Side-chain changes in a nanobody modelled against a DUF465 domain-containing protein

The target was a DUF465 domain-containing protein from Pseudomonadota.

Target sequence: MQTEHLDHALEQEFAGHGQTIHNLKVSDPAFKSLLELNHQIWREIHNIENGVTAASDDYLTALRKQRLSILDDVARHISAAEQ

Starting nanobody, numbered sequentially along the chain: QVQLVESGGGSVQAGGSLRLSCAASGNLRLFNYVGWFRQAPGKEREGVAALIVGTDYTYYADSVKGRFTVSLDNAKNTVYLQMNSLKPEDTALYYCAAILVVYGESGILPEDVDYWGQGTQVTVSA

Predicted structure:
């Protein structure tokens, strides 16, 4: 449930790149780590937004900023692999 | 296998300044938090300062707030701790630390740390 659902959601954010993402997850430990961190941050943001976890506005803002930075890194890995 | 190597420790008189550096062998952008802990003789290792990588969100222990500044230079893959207005109570072994996992806002604890540096000694004389 958890891992497969989140992998699918990430693949929808990078529509058309699913095979590249899969190949990179298997072959590139740094890329896999990057996706794992994105997953944890996404979950934490979701929990804060839905009131499951209490957090300051500054912390939530930082997590959103961190996730955007990670997604930029993911995009760069995908582009490099597809060249 | 990430390696963290601290430098910049030394002896200084009270009121002085030191800047610690922590060079990482792995890409710091893969971590959630990076920062600094310290351990004085006979005391437990305590969190000093940390930041969420890629952001301006920082944590400081109350005892150092306003005197210490943590920062990250992505180009050099290096974490810094600028220590101003040093006091004898700041005497300790200072460790660079990196945390991979999101544990929430509530704290940076030694048991959460995935990678430690070897430590650099800071000695502040009266």
């Amino acid at each position: 449930m958890q891992t497969e659902h989140l992998d699918h959601a990430l693949e929808q954010e990078f529509a058309g790149h699913g095979q590249t993402i899969h190949n990179l997850k298997v072959s590139d430990p740094a890329f896999k780590s990057l996706l794992e961190l994105n997953h944890q941050i996404w979950r934490e943001i979701h929990n804060i937004e839905n009131g499951v976890t209490a957090a300051s506005d500054d912390y939530l803002t930082a997590l959103r900023k961190q996730r955007l930075s990670i997604l930029d890194d993911v995009a760069r890995h995908i582009s490099a692999a597809e060249q | 296998q990430v390696q963290l190597v601290e430098s910049g420790g030394g002896s200084v008189q009270a009121g002085g300044s030191l800047r610690l550096s922590c060079a990482a062998s792995g890409n710091l952008r893969l971590f959630n938090y990076v920062g600094w802990f310290r351990q004085a003789p006979g005391k437990e290792r305590e969190g000093v300062a940390a930041l969420i990588v890629g952001t301006d969100y920082t944590y400081y222990a109350d005892s150092v707030k306003g005197r210490f500044t943590v920062s990250l230079d992505n180009a050099k893959n290096t974490v810094y701790l600028q220590m101003n207005s040093l006091k004898p109570e700041d005497t300790a072994l200072y460790y660079c630390a990196a945390i991979l996992v999101v544990y929430g806002e509530s704290g940076i604890l030694p048991e959460d740390v995935d990678y430690w540096g070897q430590g650099t000694q800071v000695t502040v004389s009266a």

All structures and outcomes described here were computed, and none rests on a measured affinity.

1. The first candidate carried Val101→Ser + Gly107→Pro in the nanobody's CDR3. Val101 grazed target Gln40, while Gly107 had no lasting contact. The result was a predicted gain, and this candidate replaced the starting design as the template. The contacts at both positions were essentially unchanged and did not explain it. Proline may have stiffened the loop, but neither change was tested alone.

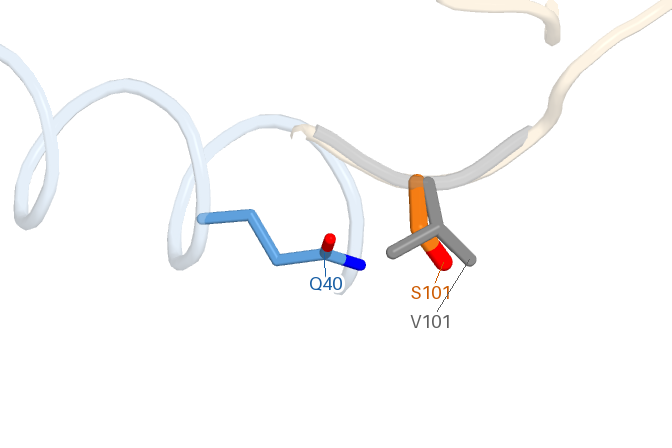
Val101→Ser beside target Gln40, with the old side chain in gray, the new one in orange and target residues in blue. Here and below, any dashes link polar atoms that lie close in one sampled model; a bond that most other predictions lack is treated as absent in the text.

2. In Arg29→Ser + Val102→Trp, the CDR1 arginine had formed a salt bridge with target Asp73, close to target Arg76. Val102 had packed against target Gln40, Ile41 and Glu44, with its backbone hydrogen-bonded to Gln40. The modelled interface deteriorated sharply, leaving no reliable pose, and the template was kept. Either the missing charge or crowding by tryptophan could have been responsible.

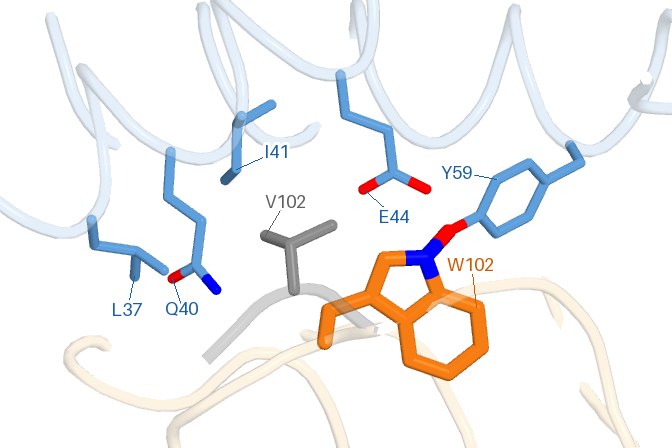
Val102→Trp with target Leu37, Gln40, Ile41, Glu44 and Tyr59.

3. Ile52→Val shortened a CDR2 side chain that rested against target Tyr59 and Gln66. The predicted effect was negative, so isoleucine stayed. Valine retained Gln66 but no longer reached Tyr59, suggesting that the extra carbon supplied useful packing against the aromatic ring.

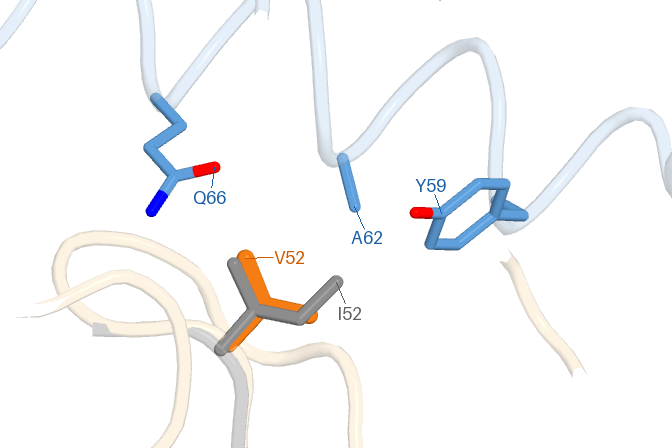
Ile52→Val with target Tyr59, Ala62 and Gln66.

4. Phe31→Ile + Thr55→Trp altered CDR1 and CDR2 together. Phe31 had brushed target Leu37 and Gln66, and Thr55 had fitted against target Ala62 and Gln66. A large predicted loss followed, and the pair was dropped. The nanobody could not be placed with confidence. Tryptophan was plausibly too large to lie so close to the target helix, although the change at position 31 may also have mattered.

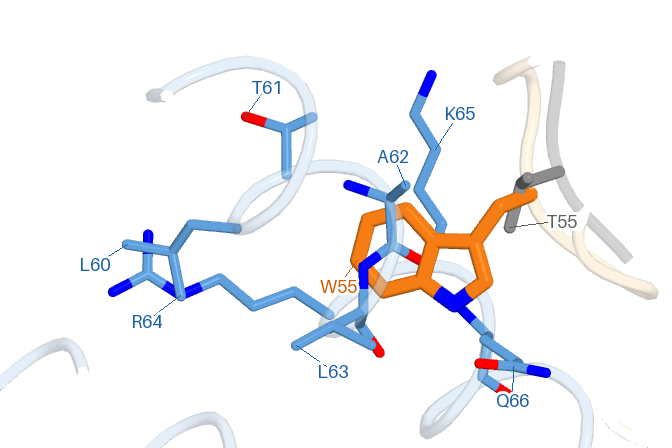
Thr55→Trp overlaid on the template's pose, with target residues Leu60 to Gln66.

5. Glu105→Phe replaced a CDR3 residue that hydrogen-bonded to both the side chain and the backbone of Ser56, in a target loop, and lay against target Tyr59. The predicted effect was strongly negative, and the template stood. No credible pose emerged. Phenylalanine can pack against tyrosine, but it lacks both the charge and the oxygen atoms that probably suited glutamate to this loop.

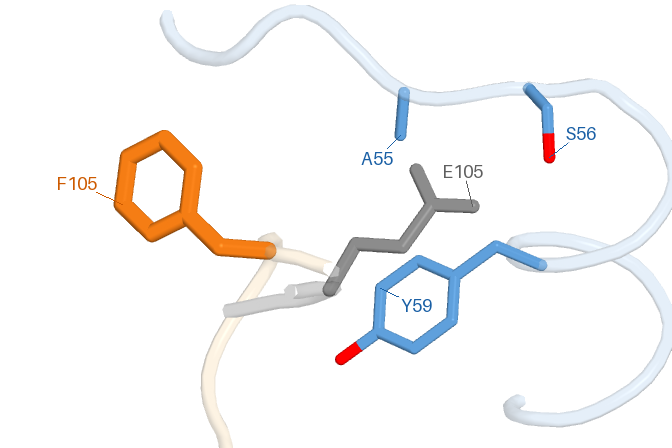
Glu105→Phe with target Ala55, Ser56 and Tyr59.

6. Asn32→Leu exchanged a CDR1 amide, hydrogen-bonded to target Gln66, for a hydrocarbon of similar size. The predicted effect was about neutral, and asparagine was retained. Leucine gave up the hydrogen bond and lightly touched target Leu37, Ile41 and Leu63, while a salt bridge between nanobody Asp56 and target Lys65 disappeared. The new hydrophobic contacts may have offset the polar ones lost.

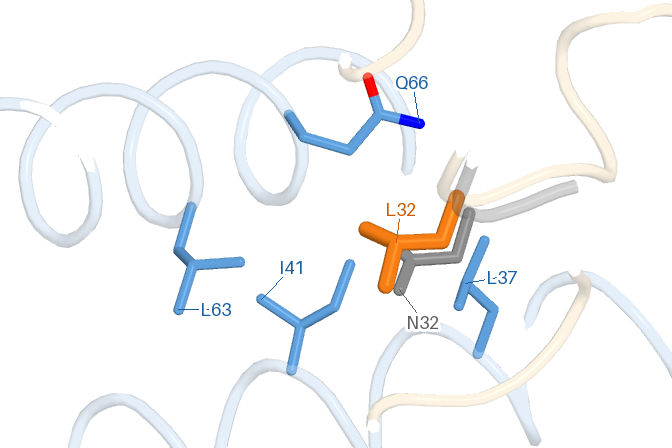
Asn32→Leu with target Leu37, Ile41, Leu63 and Gln66.

7. The next candidate combined Leu30→Thr + Glu105→Arg. The CDR1 leucine had packed against target Ala30 and Leu34, and the glutamate had held target Ser56 and Tyr59. The modelled interface deteriorated severely, and neither change was kept. With the binding position unresolved, the cause was uncertain, but charge reversal at 105 was a likely contributor, since arginine cannot accept hydrogen bonds as glutamate does.

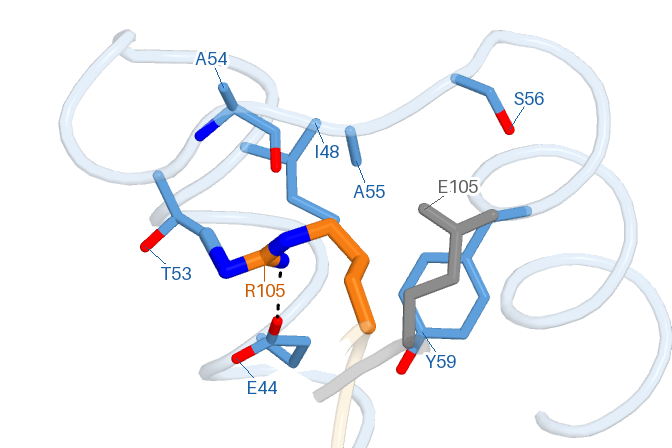
Glu105→Arg with target Glu44, Ile48, Thr53, Ala54, Ala55, Ser56 and Tyr59.

8. Asn32→Asp placed an acid of nearly identical shape at the position bonded to target Gln66. This brought a large predicted loss, with no dependable pose, and was discarded. Because leucine had been tolerated, losing the amide was an unlikely explanation. More probably, a negative charge was costly to bury near target Leu37 and Ile41.

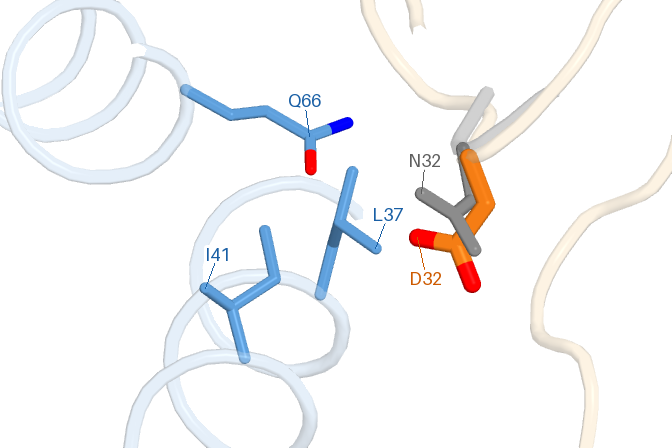
Asn32→Asp overlaid on the template's pose, with target Leu37, Ile41 and Gln66.

9. Tyr57→Trp + Leu100→Met changed a CDR2 ring that covered target Asp58, Tyr59 and Ala62, and a CDR3 residue that skimmed target Leu37. The predicted effect was markedly negative, and the template remained. Tryptophan covered the same residues, while methionine made slight contact with target Ser33 and Leu37. These contacts offered no explanation for the loss, nor could it be assigned to either change.

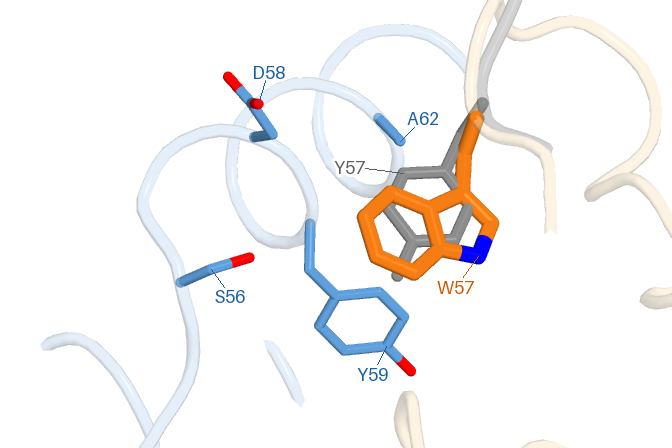
Tyr57→Trp with target Ser56, Asp58, Tyr59 and Ala62.

10. Asp56→Asn + Glu105→Lys removed two nanobody acids, the first paired with target Lys65 and the second bonded to target Ser56. The candidate suffered a heavy predicted loss and was set aside. Its placement on the target was unreliable. The Lys65 salt bridge had vanished at little apparent cost in candidate 6, so suspicion fell mainly on the positive charge at 105.

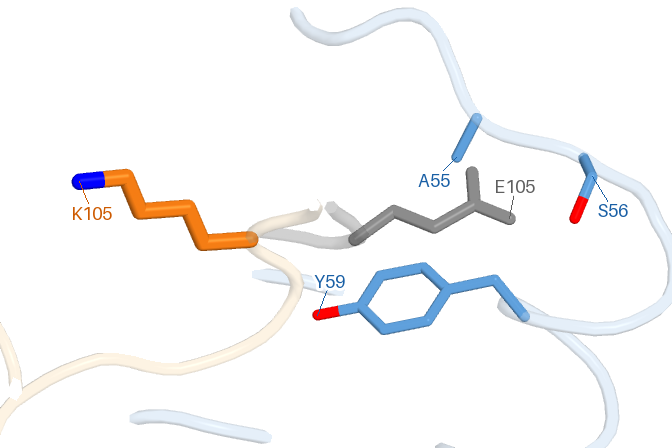
Glu105→Lys overlaid on the template's pose, with target Ala55, Ser56 and Tyr59.

11. Glu105→Gln neutralized the residue that met target Ser56 and Tyr59 while preserving its shape. The modelled interface deteriorated greatly, so glutamate stayed. Glutamine nevertheless kept the hydrogen bonds to Ser56 and packed against target Ala55 and Tyr59, although nanobody Asp56 again lost target Lys65. Every replacement at 105 had removed the negative charge, which suggested that the charge itself mattered, perhaps by strengthening the bonds to the loop.

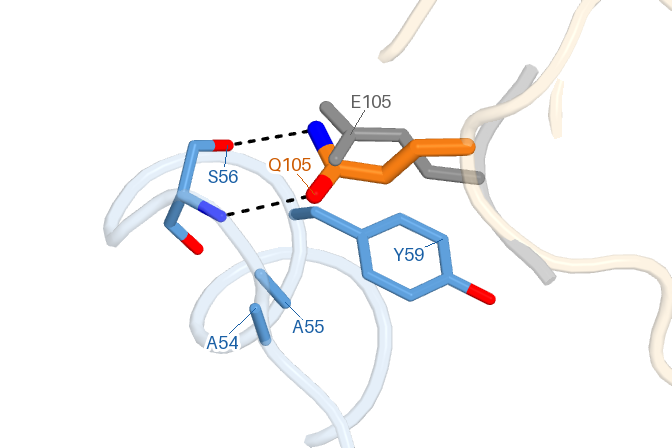
Glu105→Gln with target Ala54, Ala55, Ser56 and Tyr59.

12. Arg29→Gln + Leu30→Asp changed adjacent CDR1 residues, which had respectively paired with target Asp73 and packed against target Ala30 and Leu34. The outcome was a large predicted loss without a trustworthy pose, and both were rejected. Glutamine could not form the salt bridge, and aspartate would have brought charge to a nonpolar patch. Either might have sufficed.

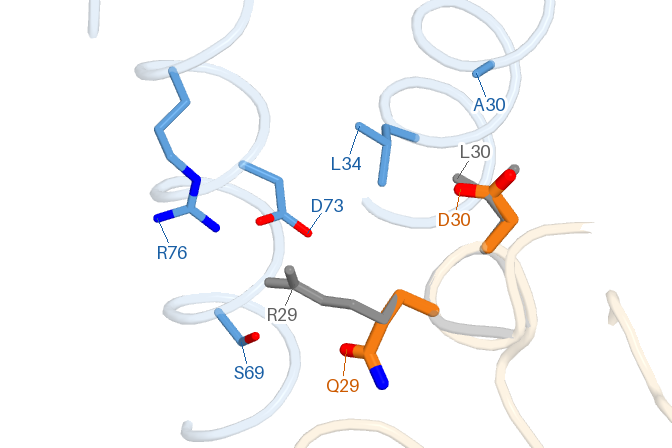
Arg29→Gln + Leu30→Asp overlaid on the template's pose, with target Ala30, Leu34, Ser69, Asp73 and Arg76.

13. Leu30→Asn put a neutral amide in place of the side chain lying on target Ala30 and Leu34. The modelled interface improved, and this candidate became the template. Asparagine only grazed target Ala30, Leu34 and Leu37, but the backbone of nanobody Phe31 gained a hydrogen bond to target Gln66. The change may have let CDR1 settle more favorably, and it implied that hydrophobic packing at 30 was dispensable.

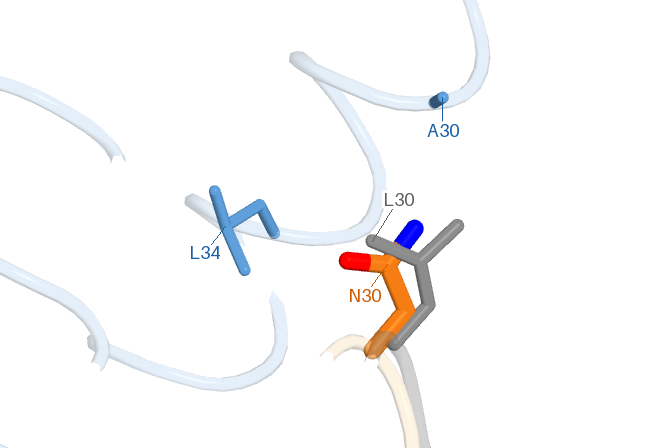
Leu30→Asn with target Ala30 and Leu34.

14. Leu100→Arg + Leu109→Arg introduced positive charges into CDR3. Leu100 had made marginal contact with target Leu37, and Leu109 had no persistent partner. The predicted effect was positive, and both changes entered the template. Arg100 hydrogen-bonded to target Ser33, whereas Arg109 stayed clear of the target. The long polar side chain at 100 offered the more direct explanation, but its contribution was not isolated.

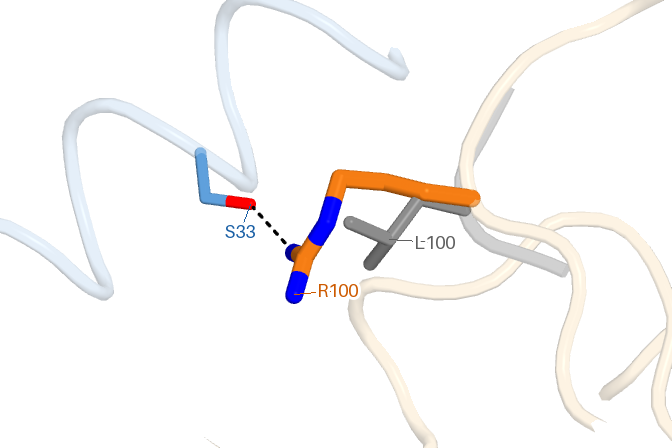
Leu100→Arg with target Ser33.

15. Ile52→Leu moved the branch point of the side chain packed against target Tyr59 and Gln66. A predicted loss resulted, leaving the template unchanged. Leucine met target Ala62, Leu63 and Gln66 but lost Tyr59, and the bond from nanobody Phe31 to Gln66 also disappeared. Valine had likewise missed Tyr59, so isoleucine's combination of length and shape appeared to matter.

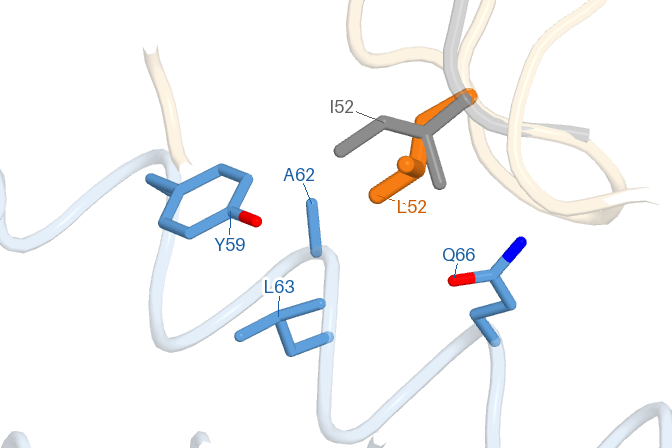
Ile52→Leu with target Tyr59, Ala62, Leu63 and Gln66.

16. Tyr57→Gln substituted a flexible polar chain for the ring spanning target Asp58, Tyr59 and Ala62. The predicted effect was strongly negative, and tyrosine was kept. No convincing pose was obtained. Glutamine probably lacked the flat packing surface needed here, though the tryptophan candidate cautioned against assuming that any aromatic ring would serve.

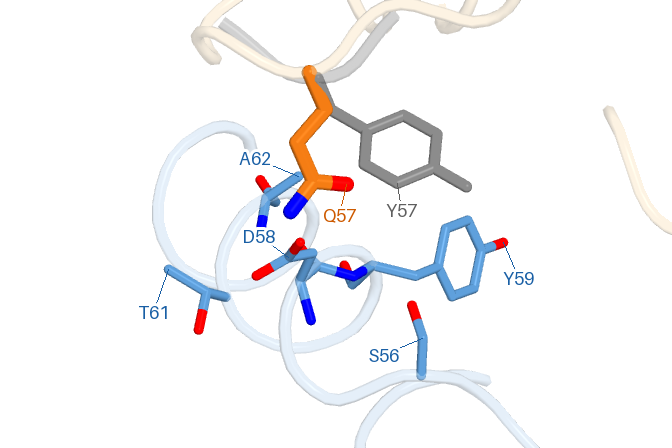
Tyr57→Gln overlaid on the template's pose, with target Ser56, Asp58, Tyr59, Thr61 and Ala62.

17. In Val102→Ala + Tyr103→Arg, the valine had engaged target Gln40, Ile41 and Glu44, while the neighboring tyrosine had no regular contact. The modelled interface deteriorated, and the pair was not adopted. Neither new residue held the target, and even the backbone bond to Gln40 was gone. Alanine was probably too small to seat the loop, although an effect of arginine could not be excluded.

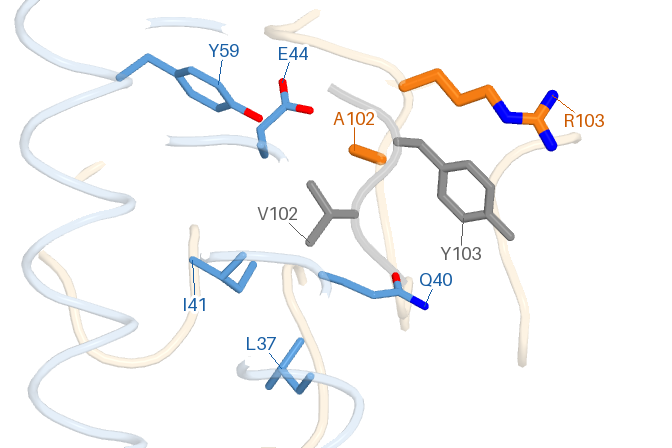
Val102→Ala + Tyr103→Arg with target Leu37, Gln40, Ile41, Glu44 and Tyr59.

18. Ile52→Val + Tyr57→Leu reduced two CDR2 side chains that shared target Tyr59, the first also touching Gln66 and the second Asp58 and Ala62. There was a large predicted loss, with no well-defined pose, and the template was retained. Valine alone had cost less on an earlier template, so removing the ring probably compounded the weaker packing around Tyr59.

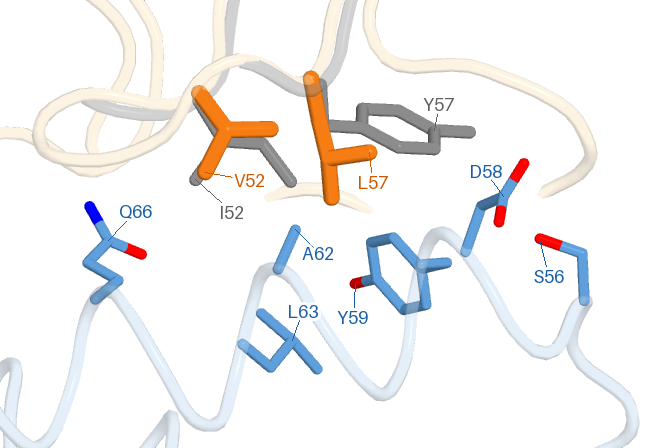
Ile52→Val + Tyr57→Leu overlaid on the template's pose, with target Ser56, Asp58, Tyr59, Ala62, Leu63 and Gln66.

The best design was candidate 14, carrying Leu30→Asn + Leu100→Arg + Val101→Ser + Gly107→Pro + Leu109→Arg. It showed a large predicted gain over the starting nanobody and a confidently modelled interface. In this model, Asn30 hydrogen-bonded to the backbone of target Ala30 and packed against target Ser33 and Leu34.

Final sequence: QVQLVESGGGSVQAGGSLRLSCAASGNLRNFNYVGWFRQAPGKEREGVAALIVGTDYTYYADSVKGRFTVSLDNAKNTVYLQMNSLKPEDTALYYCAAIRSVYGESPIRPEDVDYWGQGTQVTVSA

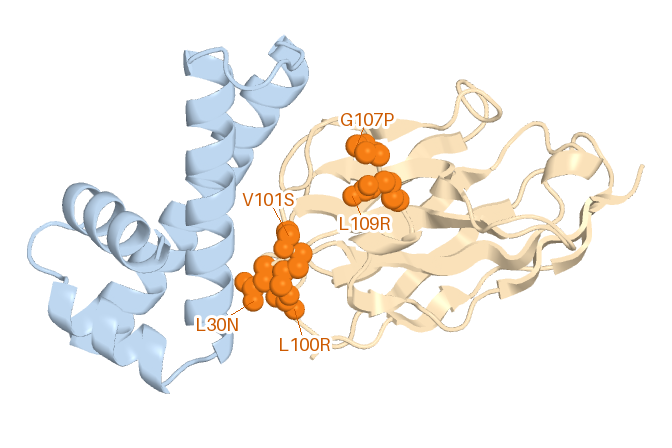
The final complex, with the target in pale blue, the nanobody in pale orange and side chains differing from the start as orange spheres.

Overall, the predictions favored a binder organized around target Tyr59 and Gln66. Tyr59 was best served by isoleucine at nanobody position 52, tyrosine at 57 and glutamate at 105, which also bonded to target Ser56. Gln66 took backbone hydrogen bonds from nanobody residues 31, 32 and 53, and position 32 accommodated either neutral asparagine or leucine. A neutral amide was preferred at 30. With weaker support, drawn from paired changes, the predictions favored valine at 102 against target Gln40, Ile41 and Glu44, compact threonine at 55, arginine at 29 for target Asp73 and arginine at 100 for target Ser33. They argued against neutralizing or reversing the charge at 105, placing an acid at 32, reshaping 52 or removing the ring at 57. Every candidate that introduced tryptophan at a packed position also fared much worse, though always alongside another change.